# A three-helix minibinder against tapeworm thioredoxin

The target is thioredoxin from the tapeworm family Taeniidae, a small protein that reduces disulfide bonds through a pair of cysteines. The binding site covers the exposed tryptophan beside those cysteines and a neighbouring acidic patch. All structures and binding outcomes here are computed predictions, and none comes from an assay.

Target sequence: MSGEPSTTAVRHVDAEGLKRVLGDNRLVVINFCAPWCGPCRLLAPKVEQLAKQHQDIIFVKVDIDECEEVSAQYNVSALPTLIAVRNGHIVGRVVGASEADLQQMVNANRDQC

Starting binder, 64 residues: SESYYFREGKRWIRRAKSPGQARRIYERVLEHARLYGSPMSEEEREELRRLVERVVRELERRAQ

In silico complex, binder last:
């Protein structure tokens, strides 16, 4: 059995990378964050855990200071903000570093048939 | 010692690549310091404001 090893399951994307990912029909979870954000750092291990547990879900992170247009498009102000998107529609939003809320958003949206 | 968001704000404002990026870091750091209960002192806020203004002017000058 072979698979390409990855050091992180959450991929850092710019606006072009995000656009490509959102063209996929899988659930996409966007972690809006910044390197200076303490709560973002605290939540990051949980996001990685979920990304590894749910390989059918695309997890990406966007640095809002690099991608101003994207943060405005999604009306992101407080960090972290995690947004779940499927087929071009926002299906969930978590504001703040709540592991429980993030888990609930993932559970609620991965089971849509 | 320095408050967390003041130290991080200075670090990342100095590394900004555009005036927009510098201003966004400044605004968001102030917001998050208040939001997450790690407020900056008046002196720290003033110093951060002067820093972002200097960085923005330098970046705008280089773009000409």
């Amino acid at each position: 059995m072979s698979g390409e090893p990855s050091t992180t399951a959450v991929r850092h994307v710019d606006a072009e990378g995000l656009k490509r990912v959102l063209g996929d029909n899988r659930l996409v979870v966007i972690n809006f964050c910044a390197p200076w954000c303490g709560p973002c750092r605290l939540l990051a291990p949980k996001v990685e855990q979920l990304a590894k547990q749910h390989q059918d879900i695309i997890f990406v992170k966007v640095d809002i200071d690099e991608c101003e247009e994207v943060s405005a498009q999604y009306n992101v102000s407080a960090l972290p903000t995690l947004i779940a998107v499927r087929n071009g529609h926002i299906v969930g939003r978590v504001v703040g570093a709540s592991e429980a809320d993030l888990q609930q958003m993932v559970n609620a949206n991965r089971d849509q048939c | 010692s320095e408050s967390y968001y003041f130290r991080e704000g200075k670090r990342w404002i100095r590394r900004a690549k555009s005036p927009g990026q510098a201003r966004r870091i400044y605004e968001r750091v102030l917001e998050h310091a208040r939001l997450y209960g790690s407020p900056m002192s008046e002196e720290e806020r003033e110093e951060l404001r002067r820093l972002v203004e200097r960085v923005v002017r330098e970046l705008e000058r280089r773009a000409q």

On the target, P35, W36 and C37 form a loop leading into a helix that carries G38, P39 and R41. Nearby are the loop residues I64, D65 and L79, and the helical E68. The binder meets this surface with helices 1 and 2. Each mutant is compared with the parent, the best design so far, and every substitution is in the binder.

## I25R

I25, on binder helix 2, packs against target D65. Against the parent, the I25R mutant loses on predicted affinity. It has no reliable bound pose, so its contacts cannot be read. Arginine could in principle pair with the aspartate, but this position may need a compact hydrophobic side chain more than a charge.

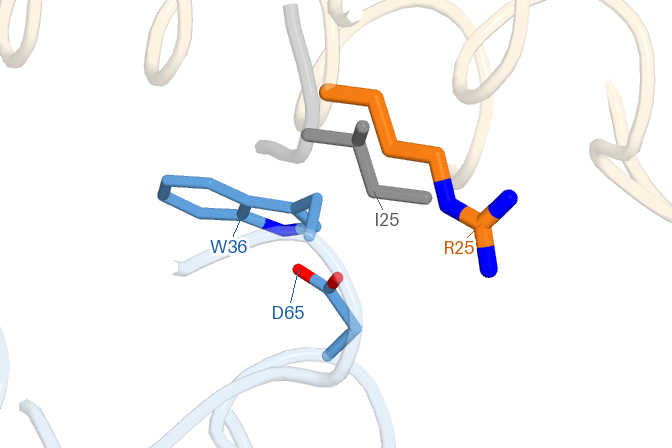
I25R near target W36 and D65, with the old side chain in gray, the new one in orange and target residues in blue. In every panel, a dashed line is a polar contact in that particular model; some don't hold up in repeat predictions, and the text doesn't count them.

## R28E

R28, a turn further along helix 2, lies against target W36 and I64. With R28E, the modelled hold of the binder on the target loosens. The placement of this mutant is also uncertain. Glutamate probably covers the tryptophan less well and brings negative charge toward target D65 and E68.

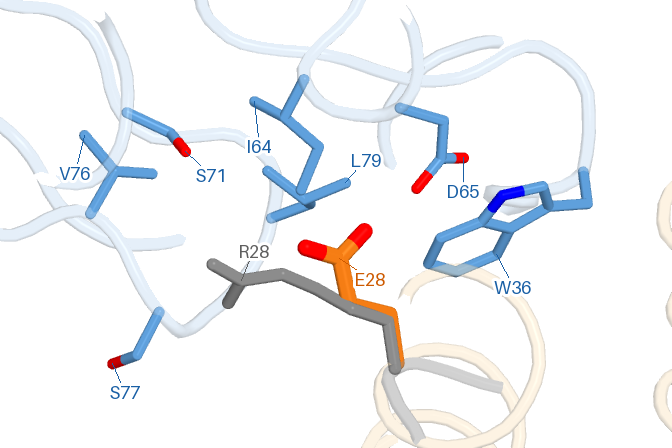
R28E laid onto the parent's pose, with target W36, I64, D65 and L79 among the residues drawn.

## W12A

W12, on binder helix 1, packs against target P35 and W36. For the W12A mutant, the predicted affinity improves greatly. A12 only grazes target W36 and D65. Binder Y4, however, gains a hydrogen bond to the target P35 backbone and packing against W36 and R41, while binder Y36 loses its hydrogen bond to the target L79 backbone. The bulky indole may have kept helix 1 from seating fully. This mutant becomes the parent.

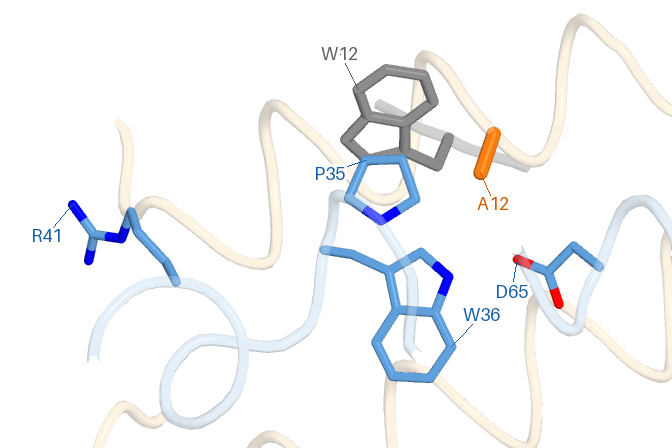
W12A with target P35, W36, R41 and D65.

## V29A

V29, on binder helix 2, touches target W36. As a result of V29A, a great deal of predicted affinity is lost. Alanine still reaches the tryptophan, but binder Y5 loses its contacts with target W36 and G38, and binder Y36 leaves target P39. The valine's two methyl groups seem to support the fit of the surrounding residues.

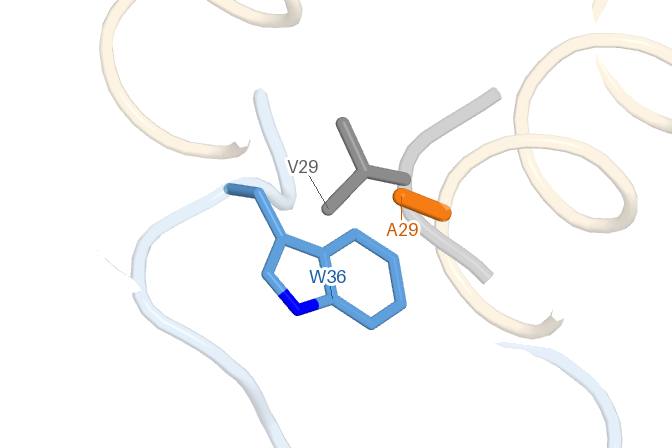
V29A beside target W36.

## R15K+E31A+Y36S+V52A

In the parent, R15 on helix 1 brushes target P35, and Y36 on helix 2 packs against target P39. E31 on helix 2 and V52 on helix 3 have no lasting contact with the target. Taken as a set, these substitutions appear to favor binding in the model. None of the new residues holds a steady contact, so the interface does not explain the gain, and no single substitution can be credited. All four are carried forward.

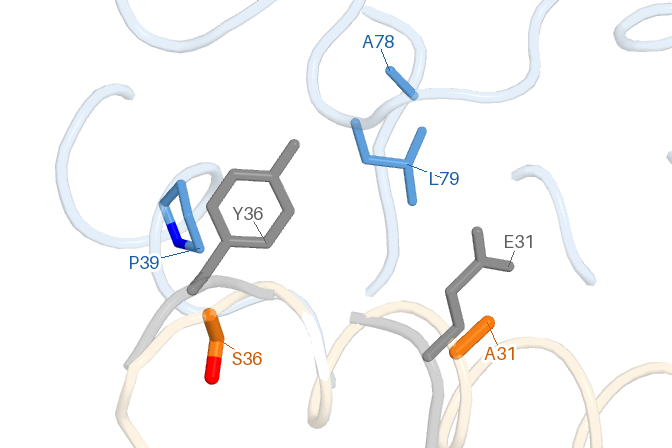
Y36S and E31A with target P39, A78 and L79.

## R24A

R24, on binder helix 2, forms a salt bridge with target E68. Against the parent, the R24A mutant loses heavily on computed affinity. Alanine hardly reaches E68, and binder Y5 loses its hydrogen bond to the target G38 backbone. The charge pair is likely an important anchor at the acidic patch.

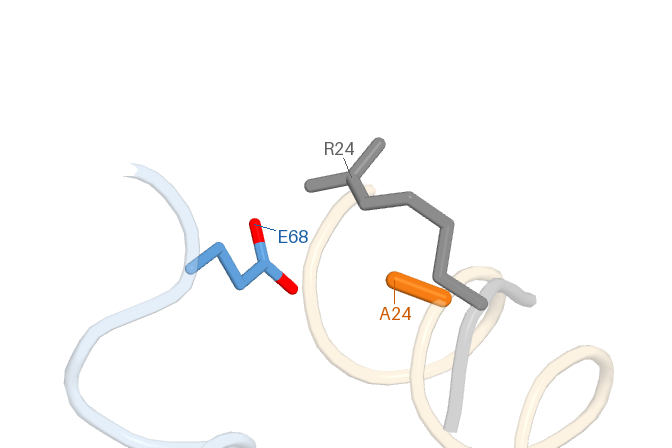
R24A opposite target E68.

## V29L

This substitution enlarges binder V29, which rests on target W36. With V29L, the predicted hold on the target loosens. Leucine keeps the tryptophan contact. Binder H32 gains packing on target C37 and a hydrogen bond to the L79 backbone, while binder Y5 loses touch with C37. Since both alanine and leucine do worse, the space appears to suit the size and shape of valine.

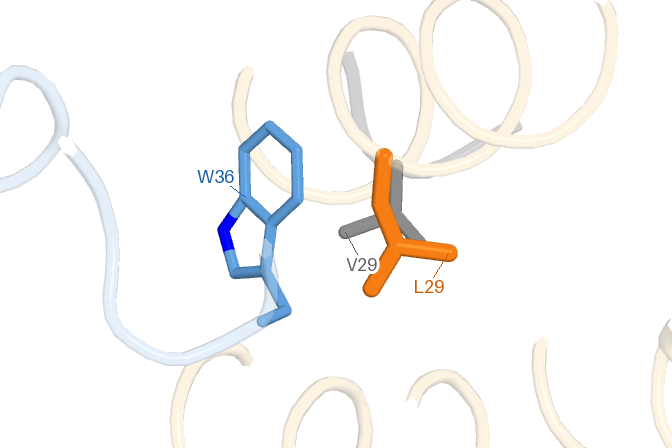
V29L beside target W36.

## Q21R

Q21, early in binder helix 2, hydrogen-bonds to the backbone of target D65. For the Q21R mutant, the predicted affinity holds roughly steady. Arginine trades that bond for a salt bridge with target E68, and binder Y5 loses contact with target C37. The new charge pair may add little because binder R24 already engages E68. The parent keeps Q21.

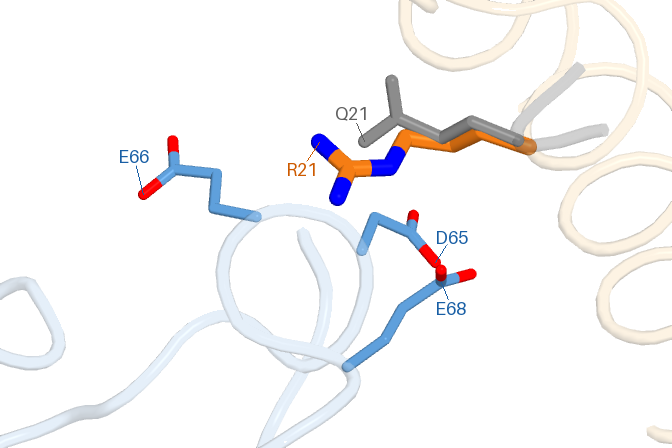
Q21R with target D65, E66 and E68.

## V29A+H32Y+P39E+M40L

On binder helix 2, V29 packs on target W36, while H32 packs on W36 and L79 and hydrogen-bonds to the S77 backbone. Binder P39 and M40 lie in a loop and have no stable target contact. As a result of these substitutions, much of the predicted affinity is lost. No dependable pose emerges. V29A was costly alone in an earlier parent and may account for the loss, but the other substitutions could contribute.

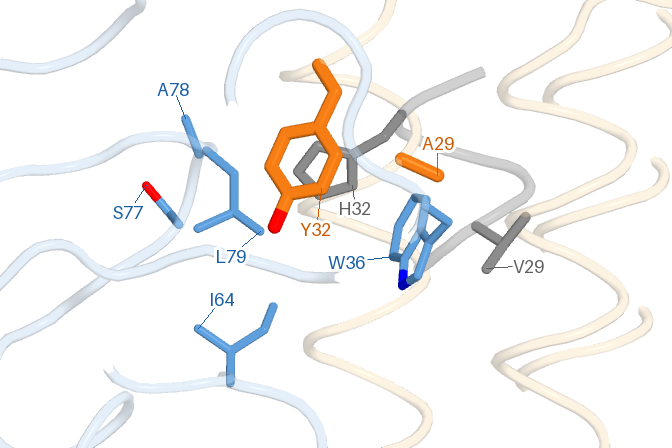
H32Y and V29A with target W36, I64, S77, A78 and L79.

## Y4F+Y5F+R7N+E8M

All four positions are on binder helix 1. Y4 hydrogen-bonds to the target P35 backbone and packs on W36, G38 and R41. Y5 packs on target W36 and C37 and hydrogen-bonds to the G38 backbone. E8 lies against target P35 and W36, and R7 has no regular partner.

Taken together, the substitutions appear to strongly disfavor binding in the model. F4 packs on target W36, C37 and G38, F5 keeps only W36, M8 packs where E8 did, and N7 stays unengaged. Phenylalanine has no hydroxyl, so both backbone hydrogen bonds disappear. That is a plausible cost, though it cannot be separated from the changes at positions 7 and 8.

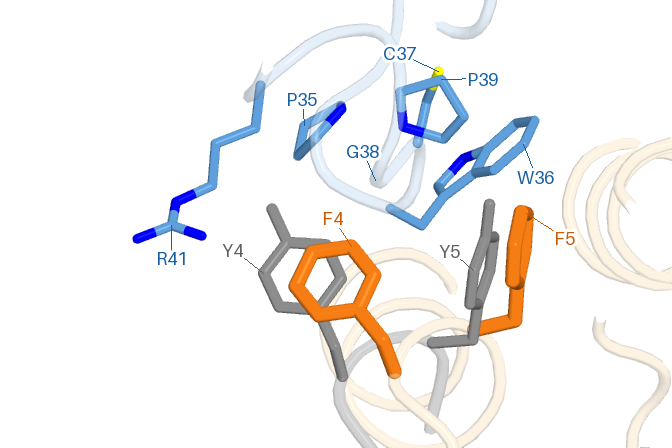
Y4F and Y5F with target P35, W36, C37, G38, P39 and R41.

## A12G

A12, on binder helix 1, makes glancing contact with target W36 and D65. Against the parent, the A12G mutant loses by a wide margin on predicted affinity. Glycine makes no steady contact, and binder Y5 loses its hydrogen bond to target G38. Alanine probably offers a useful balance: it avoids the bulk of tryptophan, yet fills some space and supports a helix better than glycine does.

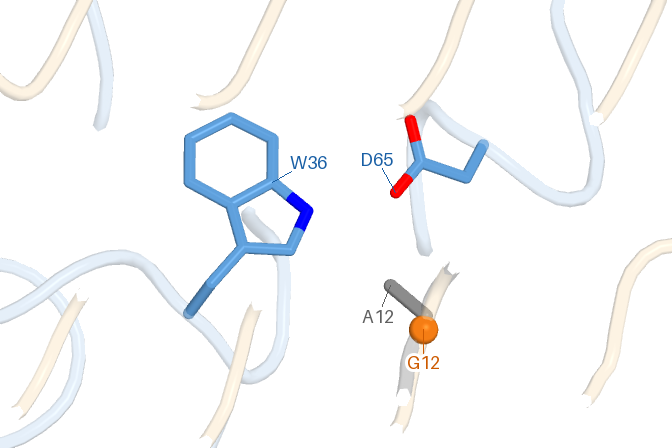
A12G with target W36 and D65.

## R49E

R49 is on binder helix 3 and makes no sustained contact with the target. With R49E, the computed hold on the target loosens. E49 is likewise out of contact, and binder Y5 loses its packing on target C37. The contacts give no clear reason, although the charge reversal might affect the binder's own fold or its attraction to the acidic patch.

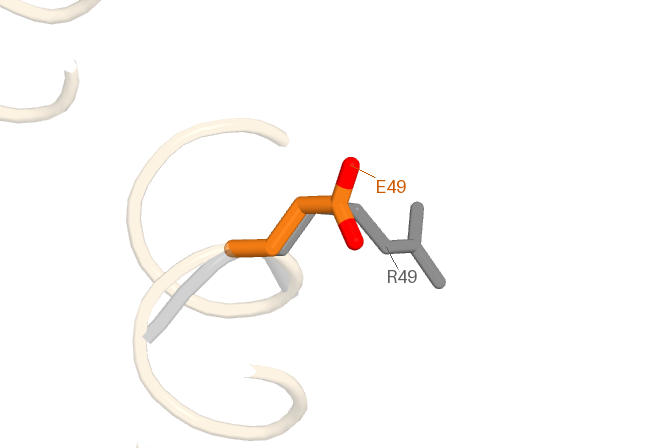
R49E, with no target residue close enough to be drawn.

## K15R+Q21S+H32Y+S38E

Binder K15 on helix 1 and S38 in the loop have no steady target partners. On helix 2, Q21 bonds to the target D65 backbone, and H32 contacts target W36, S77 and L79. For this mutant, the predicted affinity declines sharply.

R15 grazes target D63 and E66, S21 hydrogen-bonds to E68, and binder E38 stays free. Y32 packs on target W36, P39 and L79 and bonds to the L79 backbone. Meanwhile, binder R28 loses its salt bridge with target D65, and Y4 and Y5 lose packing on target G38 and C37, respectively. The larger ring at position 32 may shift the binder, but H32Y is not isolated here.

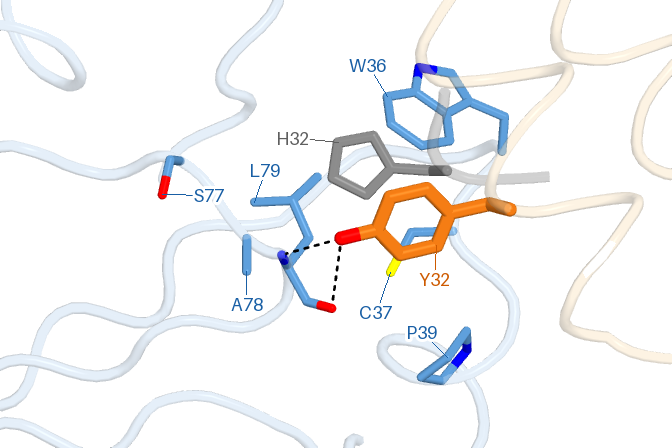
H32Y with target W36, C37, P39, S77, A78 and L79.

## Y5V

Y5, on binder helix 1, packs on target W36 and C37 and hydrogen-bonds to the G38 backbone. As a result of Y5V, predicted affinity toward the target is gained. Valine only skims W36. On helix 2, R28 gains packing on target I64, and H32 exchanges its contact with target L79 for one with C37. A smaller residue may let helix 2 settle better. The Y5 hydrogen bond is evidently dispensable, so its loss is a weak explanation for earlier declines. This mutant becomes the parent.

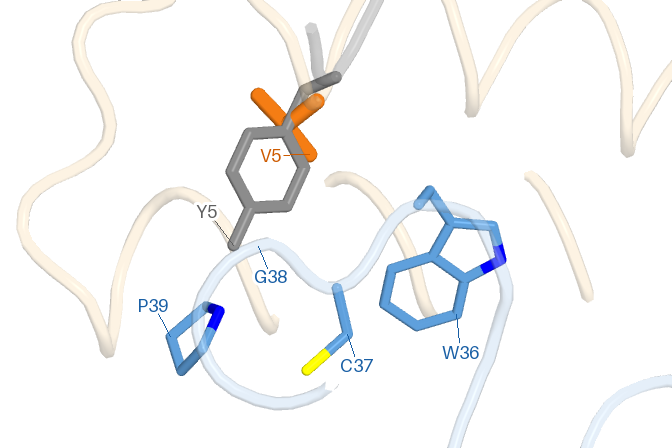
Y5V with target W36, C37, G38 and P39.

## E8V

E8, on binder helix 1, packs against target P35 and W36. Taken on its own, E8V appears to disfavor binding in the model. Valine touches the same residues, so the contacts leave the decline unexplained. Glutamate's longer, flexible side chain may fit the loop better, and it is also more favorable in a helix.

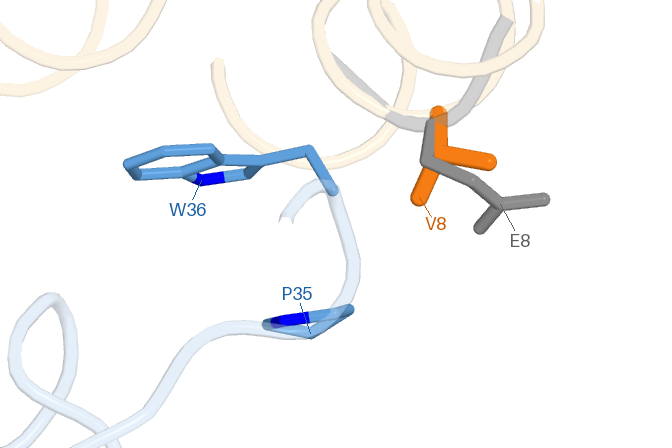
E8V with target P35 and W36.

## E8D

This substitution keeps the charge of binder E8 but shortens the side chain that lies on target P35 and W36. Against the parent, the E8D mutant loses substantially on predicted affinity. D8 retains that packing and forms a salt bridge with target R41. However, binder R7 comes close to the like-charged R41, Y4 loses its hydrogen bond to target P35, and R24 loses packing on target E68. The short aspartate may pull helix 1 out of position. Together with E8V, this suggests that length or helix preference matters more here than charge alone.

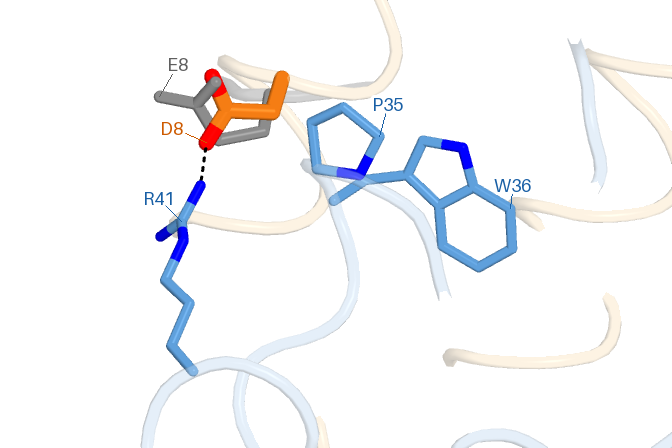
E8D with target P35, W36 and R41.

## The final design

The best design is the Y5V mutant, which carries Y5V+W12A+R15K+E31A+Y36S+V52A relative to the start. It is predicted to bind far better than the starting binder, and its interface is modelled with confidence.

Final sequence: SESYVFREGKRAIRKAKSPGQARRIYERVLAHARLSGSPMSEEEREELRRLAERVVRELERRAQ

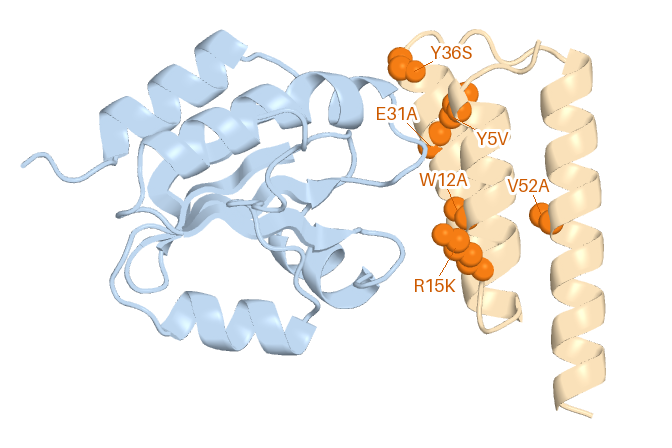
The final complex, with the target in pale blue, the binder in pale orange and the side chains that differ from the start as orange spheres.

## What this target wants from a binder

The predictions favor a close fit around target W36, made by binder Y4, E8, R28, V29 and H32. Valine is preferred at position 29 over alanine or leucine, and glutamate at position 8 over valine or aspartate. Y4 adds a hydrogen bond to the target P35 backbone, and H32 reaches target C37 and P39. Both are reasonable to keep, though they are replaced only in combination mutants.

At the acidic patch, the predictions favor arginine at binder positions 24 and 28, with R24 pairing with target E68 and R28 with both D65 and E68. Between them, position 25 does better as isoleucine than as arginine. Position 21 accepts glutamine or arginine about equally.

On helix 1, the modelled interface prefers the modest side chains V5 and A12 to the original aromatics. The changes to avoid are glycine at position 12, alanine at 24, and glutamate at 28 or even at the noncontacting position 49. An added salt bridge or hydrogen bond does not by itself raise predicted affinity, particularly when it disturbs the contacts already in place.